Designing a minibinder for an Aureispira DUF4468 protein

The target, a DUF4468 domain-containing protein from Aureispira: MKFIFVFTALLLLQQTIHAQNSDYVIDINDRKIYGTVILNTPAINSSQISFKDQSGVVKKYRPDEIKSWSRGNLIYETKFYALGKRKGFSVFMLRLTPERGKCHLYEYYNTSGDMGYTQTFLEKDKKMTEVDYGRFRKQMAEYFKDNKELSEAISKKKYKKRDLLTIIELYNEWREYLWK

The starting binder, 94 residues long: MKKKVSERDERMFFYVRRAFKQVKRIVKEGPDVDDEQIIRFLKQLERRLERMLERAKKSGDDDPEYIKDVIELLIEVRDFRVSVEERAKRRRRR

Predicted structure:
């Protein structure tokens, strides 16, 4: 009885510690500000967030006002989205990849149609490229061609569309190895 | 031409699946989100999947694997919506 209660209490404490990731924004000066992010639907989260600072003041941020925000395990970063050659705008994109790595994967919820849909973007060397799932194999083989083994494996159908995060992880591990 | 319509829907399927995964992450990380807005969002995804399924069945050329994938996703979205509706009902009983 007593040992079961102590064990259960330790498990609860461990889960509480893991759940205590503080929410934050990163401002345009690269300063991290802690507080509480108020989440909404994908459509709202891509264009604004409400953030309650530690003094209790609530402020709404647009994508051009901050560089990043986080709630729990969700990381959103401001990226420039071009609808046309001269009229782009800043949006919040969800980062699906860890902070460390040369290649990142983002999702953007686009509301320009009847209901909207989530677009997927790759970023490396500070260049955004939209993933075209209709041309997935050819596009990814070309995109990762500096790693000949990975590119050839993609071309030979070793990986499916659902494996994109795995492909990026392998690429990032290979890029890190080259630096060593 | 038939390939054009079917190929467009197949590309849209992956985009819709990503939207569903994104809203699931949001509900997981933000239990304080507005349940009614989430429910409306999920109902819109369901209607889109239902229309995609209807178009695929009428075309006659669609890949059976695609139809299976659309049906499976539609079931997942509906089950998740029901779970959010049940949560919303519990919250209103206070």
């Amino acid at each position: 009885m007593k040992f079961i209660f102590v064990f259960t209490a330790l498990l609860l404490l461990q889960q509480t510690i893991h759940a205590q990731n503080s929410d934050y924004v990163i401002d345009i000066n690269d300063r991290k500000i802690y507080g509480t992010v108020i989440l909404n639907t994908p459509a709202i989260n891509s264009s604004q967030i409400s953030f309650k600072d530690q003094s209790g003041v609530v402020k709404k941020y647009r994508p051009d006002e901050i560089k990043s925000w986080s709630r729990g395990n969700l990381i959103y970063e401001t990226k420039f989205y071009a609808l046309g050659k001269r009229k782009g705008f800043s949006v919040f994109m969800l980062r699906l990849t860890p902070e460390r790595g040369k290649c990142h994967l983002y999702e953007y919820y686009n509301t320009s149609g009847d209901m909207g849909y989530t677009q997927t973007f790759l970023e490396k060397d500070k260049k955004m490229t939209e993933v075209d799932y209709g041309r997935f194999r050819k596009q990814m083989a070309e995109y990762f061609k500096d790693n000949k083994e990975l590119s050839e494996a993609i071309s030979k159908k070793k990986y499916k569309k659902r494996d994109l995060l795995t492909i990026i992880e392998l690429y990032n591990e290979w890029r890190e190895y080259l630096w060593k | 031409m038939k390939k054009k319509v079917s190929e467009r829907d197949e590309r849209m399927f992956f985009y819709v699946r990503r939207a569903f995964k994104q809203v699931k992450r949001i509900v997981k990380e933000g239990p304080d989100v507005d349940d009614e807005q989430i429910i409306r969002f999920l109902k819109q995804l369901e209607r889109r999947l239902e229309r995609m399924l209807e178009r695929a069945k009428k075309s006659g050329d669609d890949d059976p694997e695609y139809i299976k994938d659309v049906i499976e996703l539609l079931i997942e979205v509906r089950d998740f919506r029901v779970s959010v509706e049940e949560r919303a009902k519990r919250r209103r009983r206070r």

The binder's first helix lies across a mostly hydrophobic target surface that includes Leu39, Pro42, Leu74 and Tyr109, with the charged Arg71 and Glu107 alongside. The following loop and second helix add further contacts. Every structure and outcome here is computed, with no experimental confirmation. Each step makes substitutions in the baseline, the best binder so far.

Is p.Arg18Lys + p.Gln37Asn a gain or a loss for binding? Prediction: seemingly a gain. In the first helix, Lys18 keeps arginine's salt bridge to the target's Glu107 and its packing against Thr118, and also reaches Tyr133. In the second helix, Gln37 only grazes the target, whereas the shorter Asn37 hydrogen bonds to the target's Asn40. Either could explain the gain, which comes despite lost contacts at the binder's Tyr15 and Ala19. Both substitutions enter the baseline.

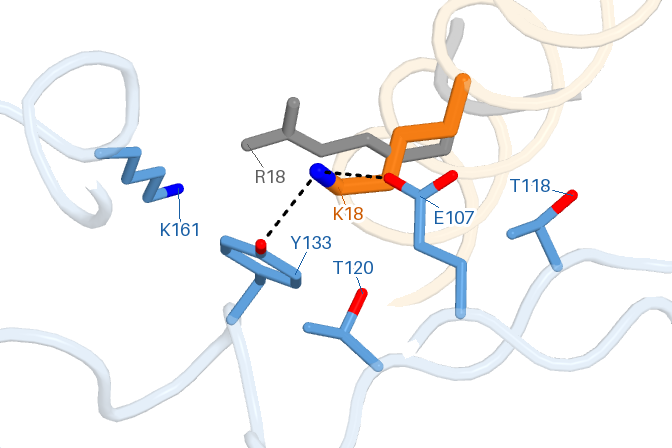
Here p.Arg18Lys is shown near the target's Glu107, Thr118 and Tyr133, with the old side chain gray, the new one orange and target residues blue. The close-ups each come from a single predicted structure, whose polar contacts are dashed; some don't hold up in repeat predictions, and the text doesn't count them.

Does p.Arg11Phe + p.Val23Ile + p.Asp32Tyr + p.Phe41Tyr improve binding, or is it a liability? Prediction: it's a major liability. The variant has no reliable placement, so only the old contacts offer clues. The binder's Val23 and Phe41 both rest on the target's Pro42, where an extra methyl or hydroxyl may not fit. In the loop, Tyr32 also cannot replace aspartate's salt bridge to the target's Arg71.

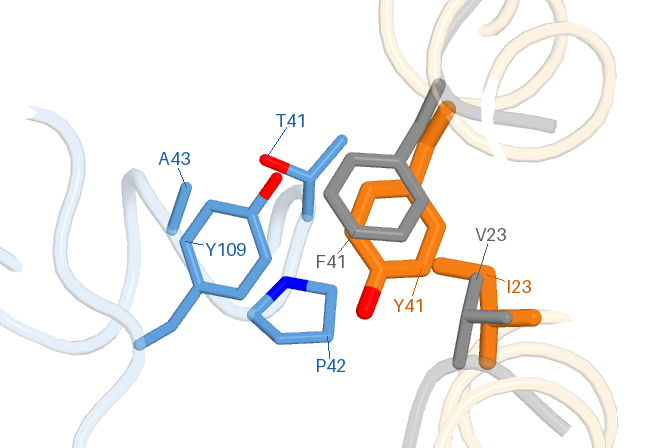
The substitutions p.Phe41Tyr and p.Val23Ile appear with the target's Thr41, Pro42 and Tyr109.

Does p.Phe41Ile + p.Arg48Thr strengthen binding? Prediction: no, binding gets much weaker, and the docking becomes uncertain. In the baseline's second helix, Phe41 covers the target's Thr41, Pro42 and Tyr109, while Arg48 lies against Met115 and hydrogen bonds to the Gly116 backbone. Both replacements are shorter and beta-branched, and probably cannot span those distances.

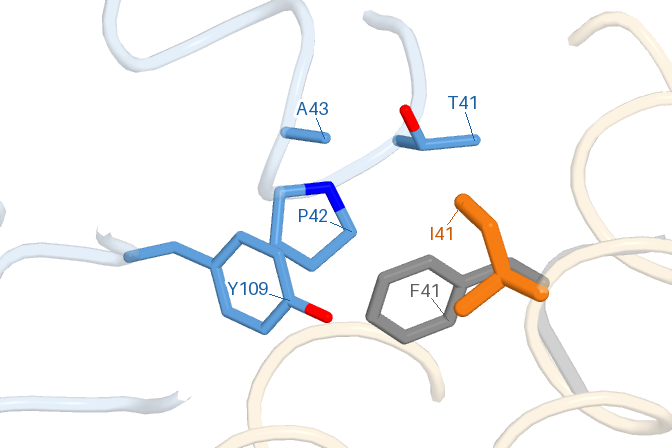
Overlaid on the earlier pose, p.Phe41Ile is drawn beside the target's Thr41, Pro42 and Tyr109.

Does p.Lys18Asp + p.Ile26Glu damage the interface? Prediction: yes, binding likely suffers badly. No dependable complex emerges, but the chemistry suggests two problems. Asp18 would put a negative charge beside the target's Glu107, and Glu26 would put another where isoleucine nestles against the target's nonpolar Leu39 and Pro42.

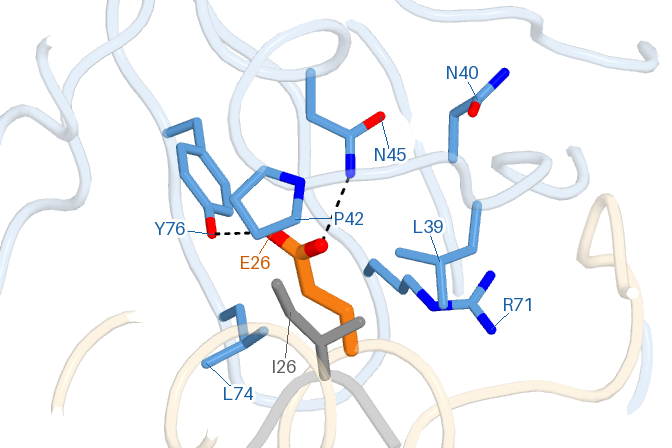
This view shows p.Ile26Glu among the target's Leu39, Pro42 and Leu74.

Would p.Phe14Leu + p.Gly30Asp + p.Asp32Ser + p.Ile38Met be a gain or a loss? Prediction: seemingly a large loss, with no settled binding mode. Ser32 gives up the charge that pairs with the target's Arg71, and replacing Gly30 may restrict the loop's shape. The binder's Phe14 and Ile38, which touch the target's Lys161 and Thr41 respectively, change too, so the cause stays open.

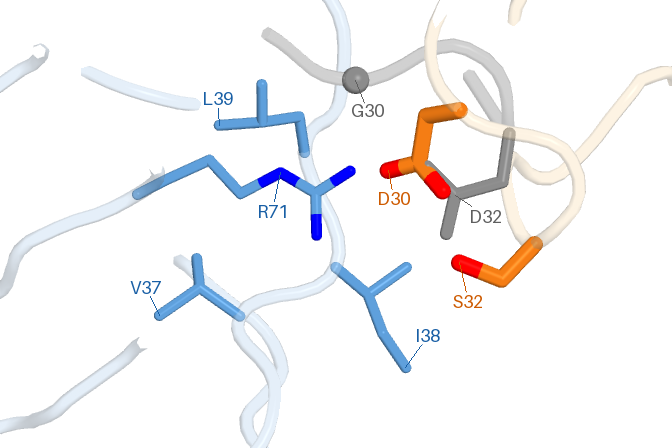
The loop substitutions p.Gly30Asp and p.Asp32Ser are shown with the target's Leu39 and Arg71.

Is p.Arg25Asn + p.Ile26Leu an improvement or a liability? Prediction: a serious liability. The binder finds no convincing position. Asparagine lacks the long chain that Arg25 lays against the target's Leu74. Leu26 stays hydrophobic but branches differently from isoleucine, which could spoil the fit against the target's Leu39 and Pro42.

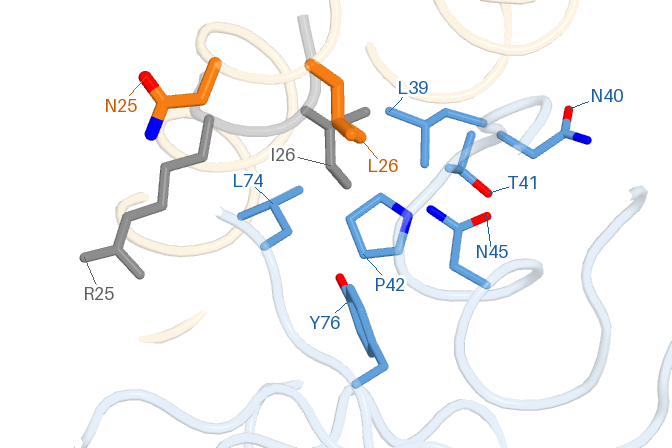
The pair p.Ile26Leu and p.Arg25Asn appears near the target's Leu39, Pro42 and Leu74.

Does p.Gln22Lys + p.Ile38Val make binding stronger? Prediction: no, it gets far weaker, leaving the arrangement in doubt. The binder's Gln22 sits against the target's Pro42 and Leu94 and hydrogen bonds to Glu107. Lysine might pair with that glutamate, but partly burying its charge could cost more. Val38 also trims a side chain that touches the target's Thr41.

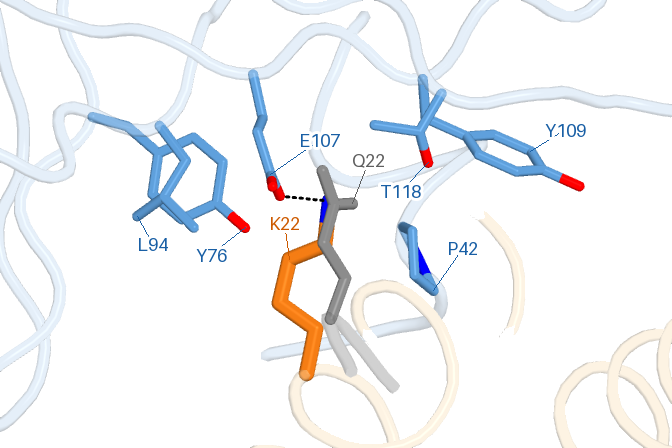
Here p.Gln22Lys is surrounded by the target's Pro42, Leu94 and Glu107.

Does p.Gln22Glu + p.Phe41Ser harm the interface? Prediction: yes, binding likely suffers severely. There is no trustworthy pose to inspect, but Glu22 would turn a hydrogen-bonding partner of the target's Glu107 into a like charge. Ser41 removes the ring covering the target's Pro42 and Tyr109. Either might be enough.

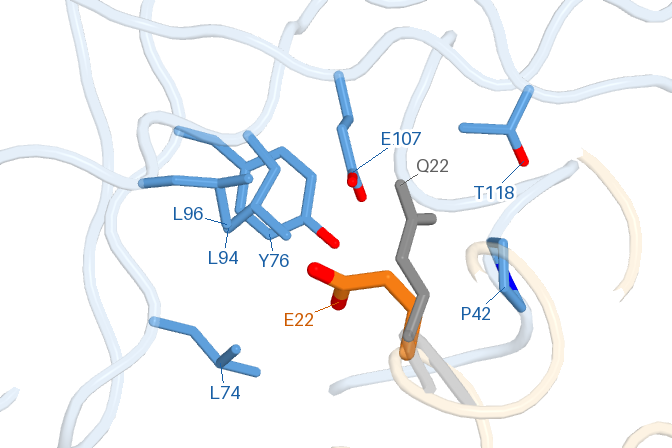
Superimposed on the earlier pose, p.Gln22Glu is shown with the target's Pro42, Leu94 and Glu107.

Does binding gain or lose from p.Lys18Glu + p.Ile26Phe + p.Glu29Asp + p.Arg51Lys? Prediction: it seemingly loses heavily, and the placement is unresolved. Glu18 may repel the target's Glu107, and Phe26 may crowd its Leu39 and Pro42. Asp29 shortens a side chain that hydrogen bonds to the target's Asn73. The binder's Arg51 only brushes the target's Met115, making it a less likely cause.

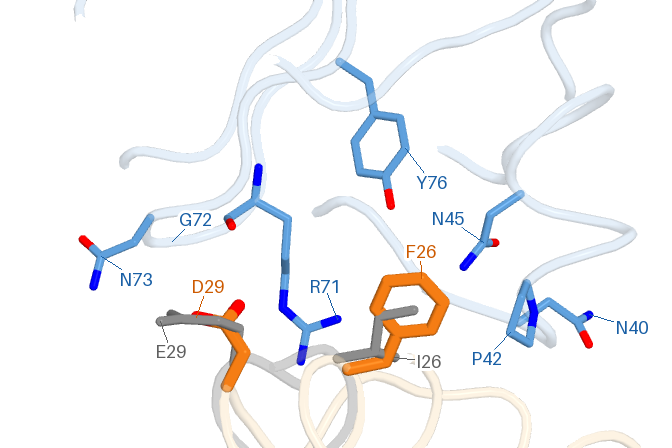
The substitutions p.Ile26Phe and p.Glu29Asp are drawn with the target's Pro42, Arg71 and Asn73.

Does p.Glu29Gln + p.Asp34Glu improve binding, or is it a liability? Prediction: it improves binding. At the end of the first helix, Gln29 keeps glutamate's length and hydrogen bonds to the target's Arg71 and Asn73, and now touches Leu39. In the loop, Asp34 has no lasting contact, but Glu34 lies against the target's Ile38 and Asn40 and forms a backbone-to-backbone hydrogen bond with Leu39. The binder's Pro31 and Asp32 gain contacts too, so a better-seated loop may outweigh some packing lost along the first helix. Both substitutions carry forward.

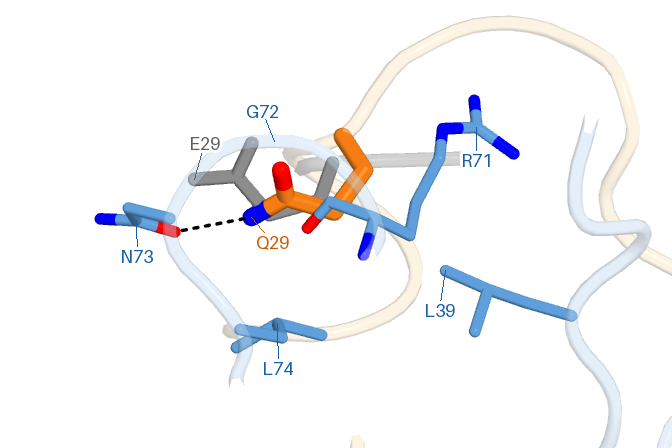
This close-up shows p.Glu29Gln beside the target's Leu39, Arg71, Asn73 and Leu74.

Does p.Asp32Gly + p.Val33Ile + p.Gln44Asn + p.Val77Ile strengthen binding? Prediction: no, binding stays about the same. Gly32 loses aspartate's contact with the target's Thr36 but keeps the hydrogen bonds to Leu39 and Arg71, suggesting that the backbone now does most of the work here. Ile33 meets the target's Leu39 as valine does, and binder positions 44 and 77 make no consistent contact. The baseline stands.

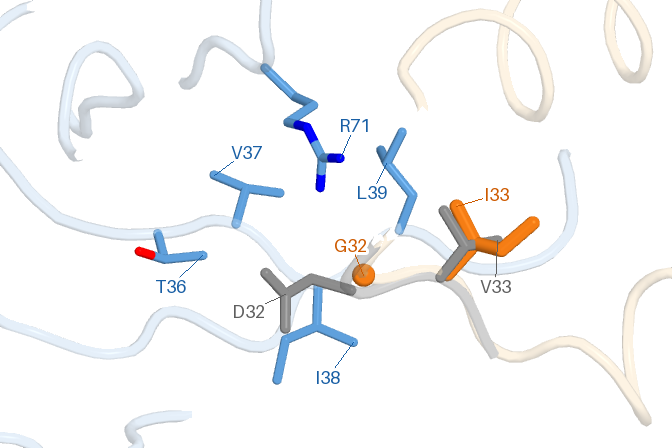
The pair p.Asp32Gly and p.Val33Ile is shown with the target's Thr36, Leu39 and Arg71.

Does p.Ala19Phe + p.Asp62Glu damage the interface? Prediction: no, binding likely holds at about the same level. Ala19 just skims the target's Tyr109 and Thr118, while Phe19 presses against both and reaches Pro42, Gly116 and Tyr117. However, the binder's Gln22 trades the target's Glu107 for Tyr76 and Tyr109, and its Arg25 and Pro31 each lose a contact, perhaps cancelling the benefit. Binder position 62 stays off the interface, and neither substitution is kept.

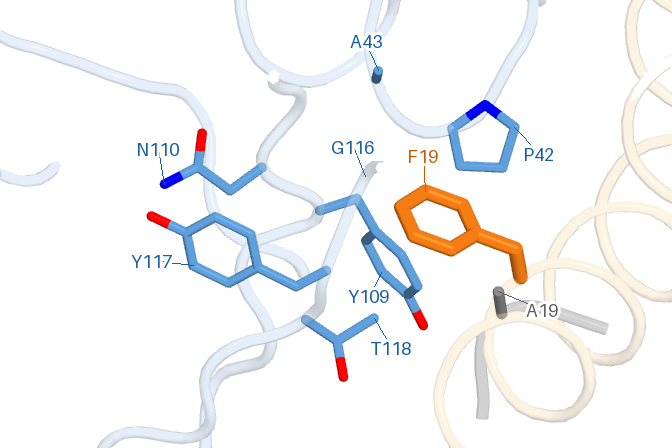
Here p.Ala19Phe faces the target's Pro42, Tyr109, Tyr117 and Thr118.

Is p.Lys18Leu + p.Ala19Phe + p.Val33Ile + p.Glu34Gln a gain or a loss? Prediction: seemingly a loss. Ile33 and Gln34 preserve their loop contacts, and Phe19 again adds packing. But Leu18 cannot form a salt bridge with the target's Glu107, the binder's Gln22 also lets go of that residue, and its Arg48 loses the hydrogen bond to the target's Gly116. Together, these polar losses may explain the decline.

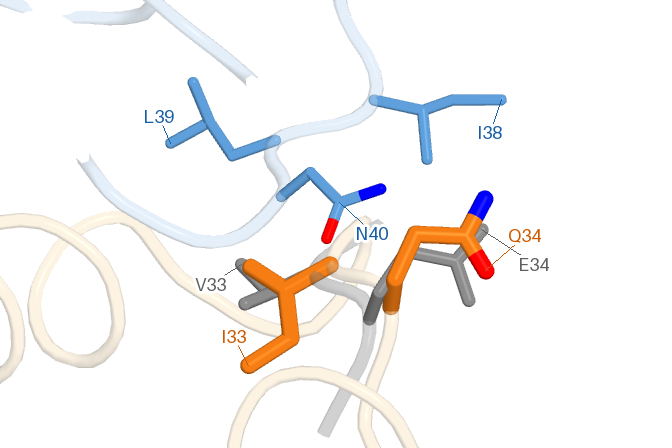
The substitutions p.Glu34Gln and p.Val33Ile appear alongside the target's Ile38, Leu39 and Asn40.

Is p.Phe14Leu + p.Ala19Phe an improvement or a liability? Prediction: it's a large liability. Early in the first helix, Leu14 loses phenylalanine's contact with the target's Tyr133. Phe19 lies against the target's Tyr109 and Met115 to Tyr117, while the binder's Pro31 and Arg48 lose hydrogen bonds. The new ring may shift the binder, though the contacts don't fully explain so large a drop.

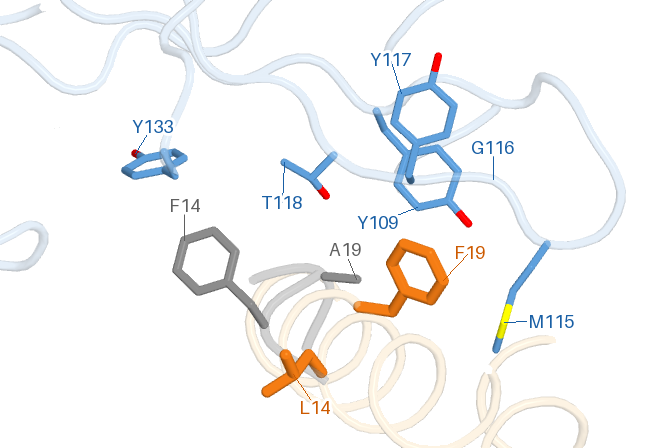
The pair p.Ala19Phe and p.Phe14Leu is drawn with the target's Tyr109, Tyr117 and Tyr133.

Does p.Phe14Leu + p.Lys21Gln strengthen binding? Prediction: no, it stays roughly level. This time Leu14 keeps the contact with the target's Tyr133, and binder position 21 has no stable partner before or after. Leu14 and Phe19 thus each appear tolerable without the other, suggesting that the previous loss arises from their combination. The baseline is unchanged.

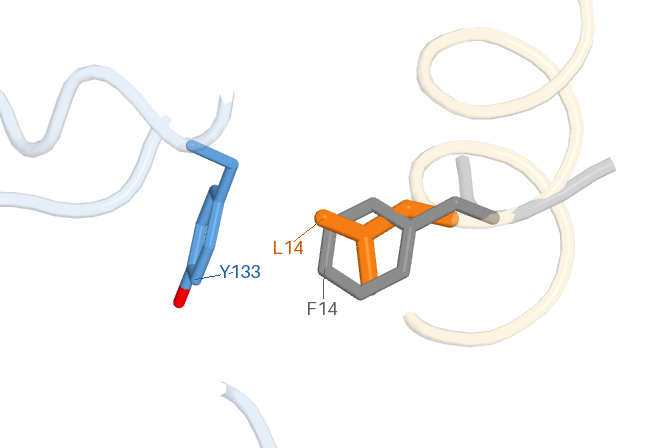
This view shows p.Phe14Leu next to the target's Tyr133.

Does p.Gln22Ala + p.Val33Ile + p.Arg87Leu + p.Lys89Glu damage the interface? Prediction: no, it likely benefits binding. Ala22 still touches the target's Pro42, and the binder's Ala19 settles against Tyr109, so a small side chain may allow a closer fit. Both Ala22 and Lys18 lack the earlier links to the target's Glu107, which therefore seem dispensable here, and the binder's Phe14 and Asn37 lose some packing. Ile33 stays on the target's Leu39, while Leu87 and Glu89, in the third helix, are off the interface. No substitution can be credited alone, and all four are kept.

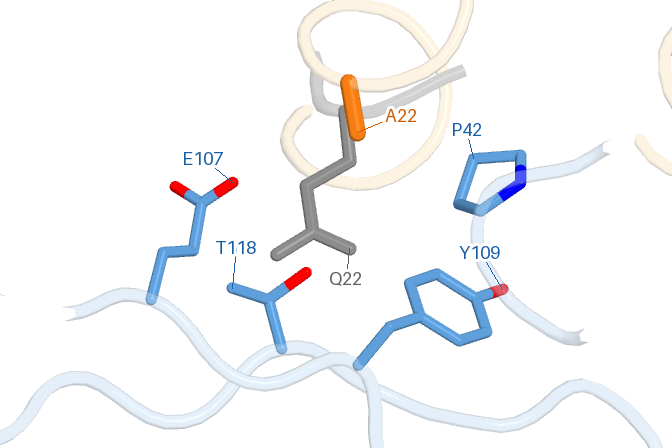
Here p.Gln22Ala is shown with the target's Pro42, Glu107 and Tyr109.

That variant is the best overall, with a confidently modelled interface and much better predicted binding than the start: MKKKVSERDERMFFYVRKAFKAVKRIVKQGPDIEDENIIRFLKQLERRLERMLERAKKSGDDDPEYIKDVIELLIEVRDFRVSVEELAERRRRR

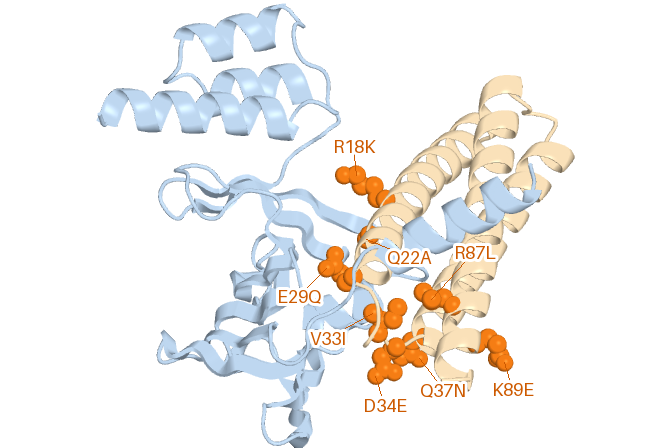
The final complex has the target in pale blue, the binder in pale orange and the side chains that differ from the start as orange spheres.

For this target, the predictions favor a close hydrophobic fit over Leu39, Pro42 and Tyr109, supplied by the binder's Val23, Ile26, Ile33 and Phe41, with small alanines at 19 and 22. Around that core they favor long, positive side chains: Lys18 rests on the target's Thr118, and Arg25 covers Leu74 and Leu94 and supplies the final salt bridge to Glu107. The binder's Gln29 and Asn37 provide amides for the target's Asn73 and Asn40, while the loop from Pro31 to Glu34 holds Leu39 and Arg71, largely through backbone hydrogen bonds.

The predictions argue against acidic residues at binder positions 18 and 22, lysine at 22, replacing Ile26 or Phe41, and combining Leu14 with Phe19. All of these come from grouped substitutions, so the warnings about individual positions remain inferences.